Side-chain replacements in an antibody Fv against a YbjN domain-containing protein

The target is the YbjN domain-containing protein of Croceibacterium atlanticum.

Target sequence: MLVKRLPIAAAMALAFAATPAMAQDGAECPAGLVCASEPQTVVDALERAGLEPELGTDDQGDPKIVGQHGNWTFNLFFYDCVDNADCKALQFEIAFNNDDGLNTLELANEWNRTKRFGQLSLGENDLLNFSYDVTAVGGLTQDNFADVADWWIVLLDGLSDFFMDHGA

Starting Fv, with heavy chain (HC) and light chain (LC) each numbered sequentially: VH: QVQLLESGAVLARPGTSVKISCKASGFTSTRYSIHWVKQRPGQGLEWIGGNNVHRNTPMYDPKFQGRVTITADTSTSTVFMELSSLRSEDTAVYYCARFERYTPSYWGQGTLVTVSS VL: DIQMTQSPSSLSASVGDRVTITCKASQDIYNELSWYQQKPEKAPKSLIYYASVLADGVPSRFSGSGSGTDYTLTISSLQPEDFATYYCLQTNNLPLTFGGGTKVEIK

All structures described here, and all gains, losses and neutral effects, are estimated by computation rather than measured.

1. Predicted affinity for the target after HC R101→K, in CDR-H3, is greatly reduced. Both side chains pack against target F77, but the lysine also places its positive charge near target K64. Repulsion there may contribute, as may the loss of arginine's broad, flat guanidinium group. The starting design remains the running best.

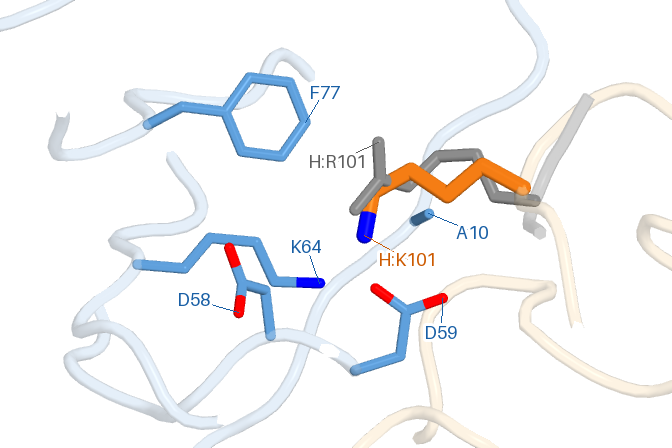
HC R101→K beside target D58, D59, K64 and F77, with the old side chain in gray, the new one in orange and target residues in blue. Dashes in these pictures mark polar contacts in a single prediction; the text goes by what most predictions agree on, which may be fewer bonds.

2. The pair LC V53→T and LC N92→D is likely, relative to the running best, to be highly detrimental to binding. LC V53, in CDR-L2, only grazes the target, whereas LC N92, in CDR-L3, hydrogen-bonds to target K64 through both backbone and side chain. An aspartate might seem a natural partner for that lysine, but the candidate has no reliable pose, so the loss cannot be traced to a contact or to either replacement. Neither is kept.

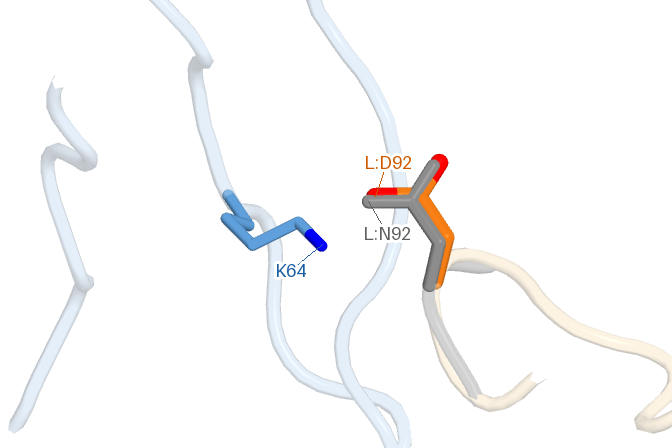
LC N92→D near target K64, with the candidate superimposed on the earlier design's pose.

3. If HC F99→H and HC S105→D are made together in CDR-H3, predicted binding goes up. The phenylalanine scarcely reaches target D59, while the histidine packs against it and forms a hydrogen bond. HC position 105 has no lasting target contact either way, and two packing contacts disappear: HC T57 with target D83, and LC L94 with target T57. A polar ring facing a carboxylate plausibly explains the gain, although the replacements are not tested separately. Both enter the running best.

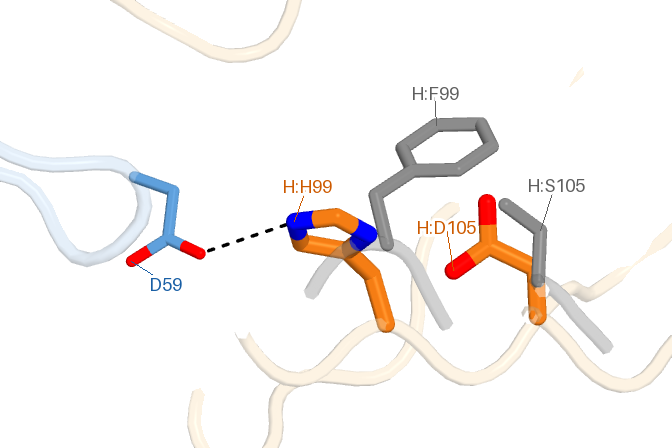
HC F99→H and HC S105→D, shown with target D59.

4. The predicted outcome of HC R101→K with LC T91→H is a large loss. In the running best, HC R101 now forms salt bridges with target D58 and D59 as well as packing on F77. Lysine keeps only the packing and again approaches target K64, while the CDR-L3 histidine gives up the threonine's marginal contact with target D59. HC T57 and HC M59 gain packing, but LC Y50, N92 and N93 each lose a contact. Given the first candidate, the lysine may be enough to account for the loss, and the pair is discarded.

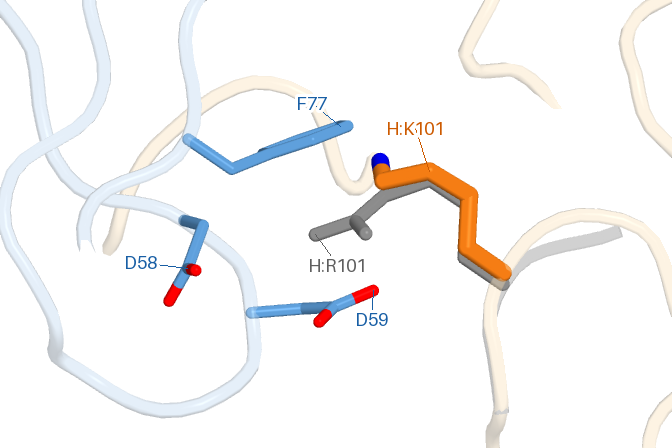
HC R101→K among target D58, D59 and F77.

5. Modelled affinity after HC Y32→L and LC Y50→K is greatly reduced. The CDR-H1 tyrosine has only a faint contact with target Q60 to lose. LC Y50, in CDR-L2, packs on target A95 and L127, and the lysine leaves them for target I8. The salt bridge from LC E32 to target K64 and the hydrogen bond from LC N93 to target T57 also vanish. Taking an aromatic ring off a nonpolar patch is a reasonable, though unisolated, cause. The running best stands.

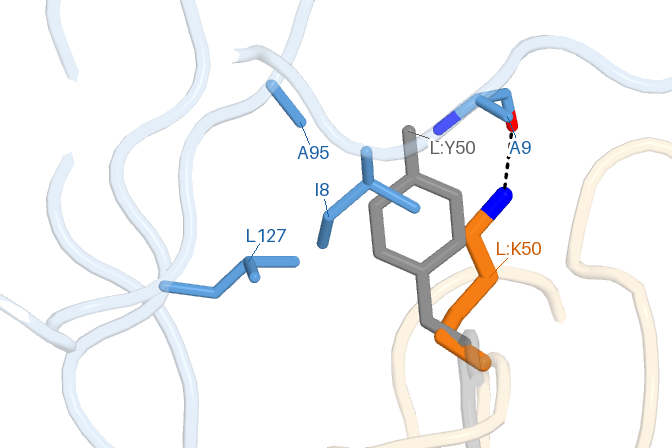
LC Y50→K with target I8, A9, A95 and L127.

6. HC R101→H is likely to be detrimental to binding relative to the running best. Histidine makes only glancing contact with target D59, N75 and F77, both salt bridges are gone, and LC Y50 comes off target L127. Shorter and mostly uncharged, histidine appears unable to span the aspartates and the aromatic ring as arginine does. Arginine stays.

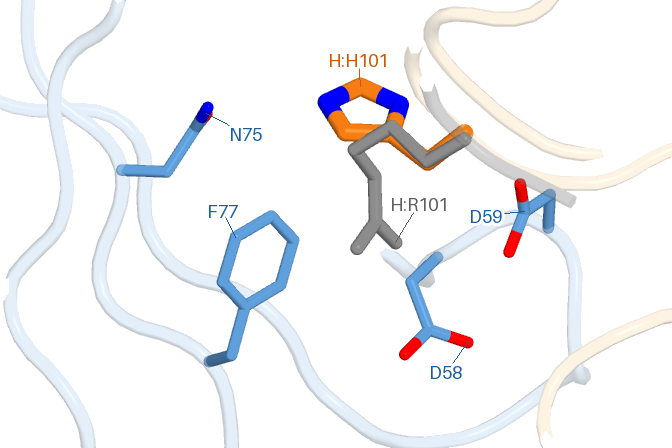
HC R101→H with target D58, D59, N75 and F77.

7. If HC N52→K and HC T57→S are made in CDR-H2, predicted binding goes down. The lysine exchanges the asparagine's hydrogen bond to target Q60 for packing on that residue and a salt bridge with target D62, and LC L96 gains packing on target D59. The serine, like the threonine, is barely in contact. Since HC R55 already pairs with target D62 in the starting design, a second positive charge may be poor compensation for the hydrogen bond. The candidate is set aside.

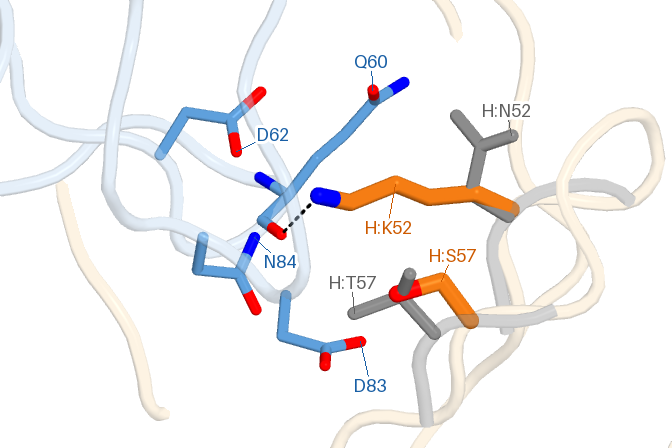
HC N52→K and HC T57→S near target Q60, D62, D83 and N84.

8. The computed outcome of HC R101→L with LC Y30→R is a large loss of binding. Leucine preserves the packing on target F77 but cannot form the salt bridges to D58 and D59. In CDR-L1, the new arginine retains the tyrosine's packing on target V66 and T73 and turns its hydrogen bond with target E54 into a salt bridge. The earlier results point to HC position 101 as the liability, leaving the merit of LC R30 unknown. Neither is carried forward.

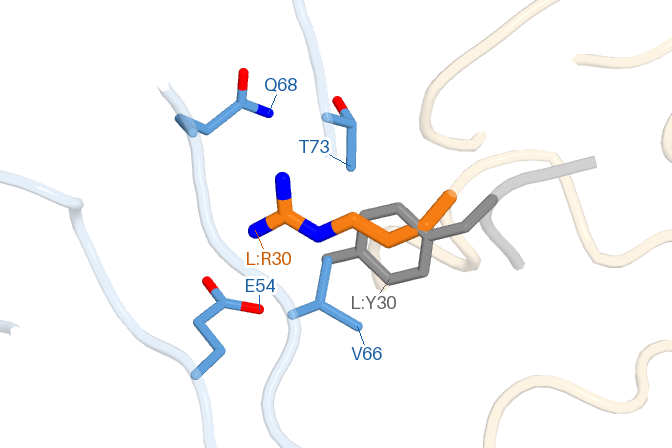
LC Y30→R with target E54, V66, Q68 and T73.

9. Predicted affinity after LC E32→Y, in CDR-L1, is essentially unchanged. The glutamate's salt bridge with target K64 gives way to a hydrogen bond from tyrosine to target N75. The two polar interactions seem to be of similar value, and the running best is retained.

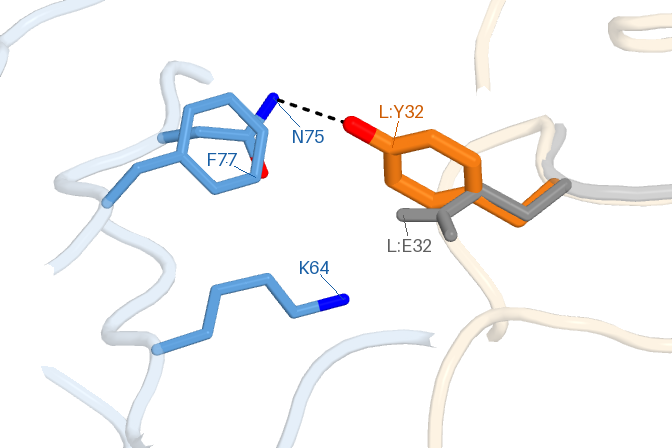
LC E32→Y with target K64, N75 and F77.

10. The combination of HC R55→Y and HC R101→Q is likely to be highly detrimental to binding. It removes two arginines that engage the same acidic stretch of the target, HC R55 at D62 and HC R101 at D58 and D59. No dependable pose emerges, so the new contacts are unknown. Lost charge complementarity is a plausible cause, though the share due to HC R55 cannot be separated. Both arginines remain.

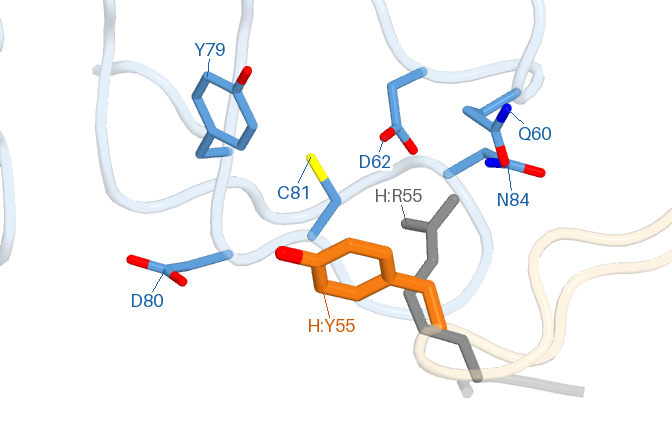
HC R55→Y, superimposed on the earlier design's pose, with target Q60, D62, Y79, D80, C81 and N84.

11. If HC T57→S is made alone, predicted binding stays about the same. Either side chain merely brushes target D83 and N84, so the methyl group seems to matter little. The result also suggests that HC N52→K is responsible for the loss in candidate 7. The running best is unchanged.

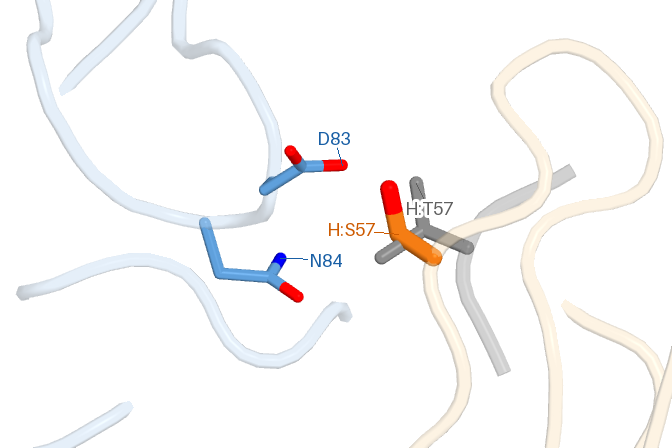
HC T57→S beside target D83 and N84.

12. The predicted outcome of LC Y49→M, a framework replacement adjoining CDR-L2, is no appreciable change. Methionine packs against target N125 where tyrosine forms a hydrogen bond. HC Y102, LC N31 and LC Y50 gain contacts with target I8, while HC Y102 loses a hydrogen bond to target N75, and LC Y30 and Y50 lose packing on target T73 and L127, respectively. These shifts may roughly cancel. The methionine is not adopted.

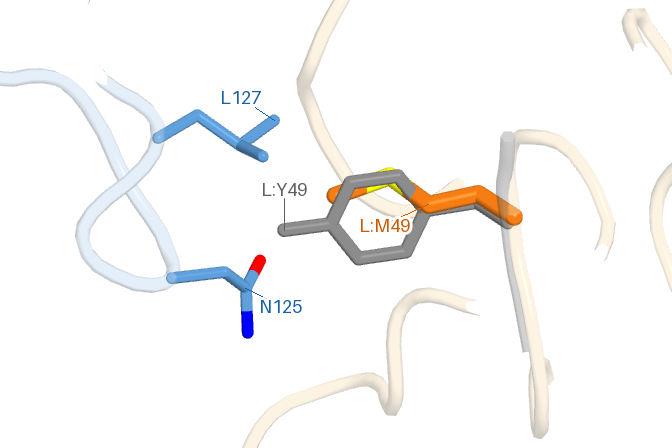
LC Y49→M with target N125 and L127, the old binder being superimposed on the new pose.

13. Modelled affinity after HC T57→S together with LC E32→Y is improved. As before, the serine hardly meets target D83 and N84, and the tyrosine trades the salt bridge with target K64 for a hydrogen bond to N75. LC N93 also loses its hydrogen bond to target T57. Each replacement is neutral alone, and the contacts do not explain why the pair does better. This candidate becomes the running best.

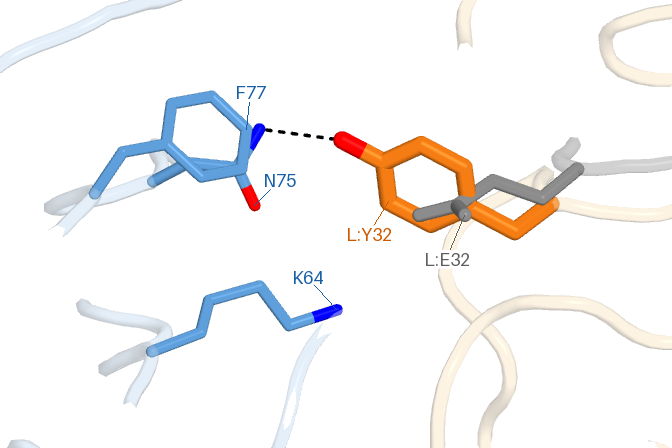
LC E32→Y in the doubly replaced candidate, with target K64, N75 and F77.

14. The pair LC V53→H and LC N92→E is likely, relative to the running best, to be detrimental to binding. Histidine adds a hydrogen bond to target N97 and packing on L127, and glutamate forms a salt bridge with target K64 while keeping the backbone hydrogen bond. LC D56 loses its hydrogen bond to target N125, but the contacts otherwise give little reason for a decline. As in candidate 2, the two positions change together, so neither can be singled out. The pair is dropped.

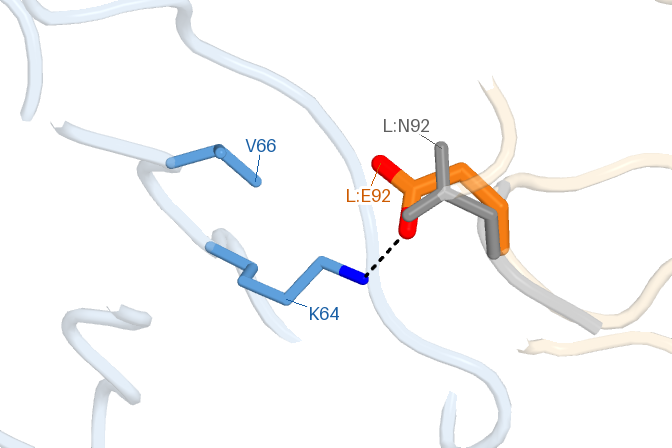
LC N92→E with target K64 and V66.

15. If LC Y49→W is made, predicted binding goes up. Tryptophan keeps a hydrogen bond to target N125 and adds packing on E124, N125 and L127. HC P104 also comes to rest on target E124, although LC D56 now lies near that like charge. The indole probably succeeds by combining a broad surface with a hydrogen-bond donor, whereas tyrosine supplies mainly the bond and methionine only packing. The replacement is kept.

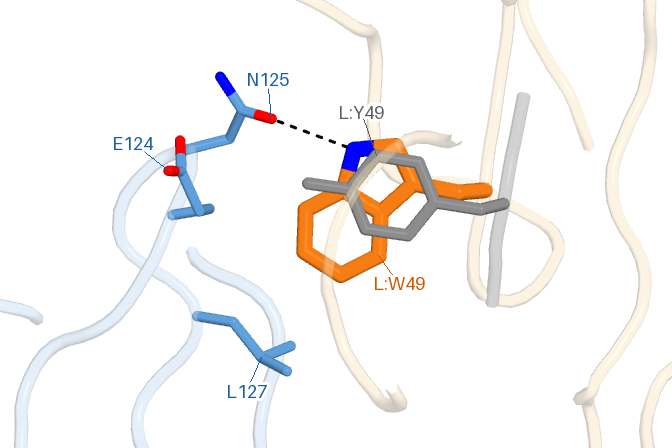
LC Y49→W with target E124, N125 and L127.

The best design overall is candidate 15, which carries HC T57→S, F99→H and S105→D together with LC E32→Y and Y49→W. It is predicted to bind far better than the starting design, and its interface is modelled with confidence.

Final Fv: VH: QVQLLESGAVLARPGTSVKISCKASGFTSTRYSIHWVKQRPGQGLEWIGGNNVHRNSPMYDPKFQGRVTITADTSTSTVFMELSSLRSEDTAVYYCARHERYTPDYWGQGTLVTVSS VL: DIQMTQSPSSLSASVGDRVTITCKASQDIYNYLSWYQQKPEKAPKSLIWYASVLADGVPSRFSGSGSGTDYTLTISSLQPEDFATYYCLQTNNLPLTFGGGTKVEIK

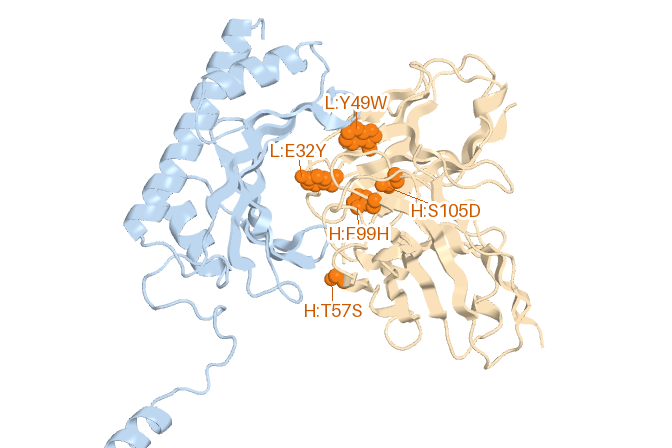
The whole final complex, with the target in pale blue, the binder in pale orange and side chains that differ from the start as orange spheres.

The predictions favor a binder that meets the target's acidic stretch from D58 to D62 with arginines and hydrogen-bonding side chains. The clearest requirement is arginine at HC 101, which pairs with target D58 and D59, packs on F77 and hydrogen-bonds to Y79. Around it, HC H99 engages target D59, HC N52 engages Q60 and HC R55 engages D62. Aromatic side chains with polar groups carry much of the remaining interface: HC Y102 and LC Y50 cover target A95 and L127, with HC Y102 also bonding to E93, and LC W49 lies over target E124, N125 and L127. LC Y30 and Y32 bond to target E54 and N75, and LC N92 to K64. HC 57 accepts either small hydroxyl residue, with serine favored alongside LC Y32.

The predictions disfavor every tested substitute for HC R101, even lysine. They also disfavor lysine at HC 52 and, on the weaker evidence of paired replacements, lysine at LC 50 or an acid at LC 92. A new salt bridge is not in itself a sign of better predicted binding, since candidates 7, 8 and 14 each gain one and still fall behind.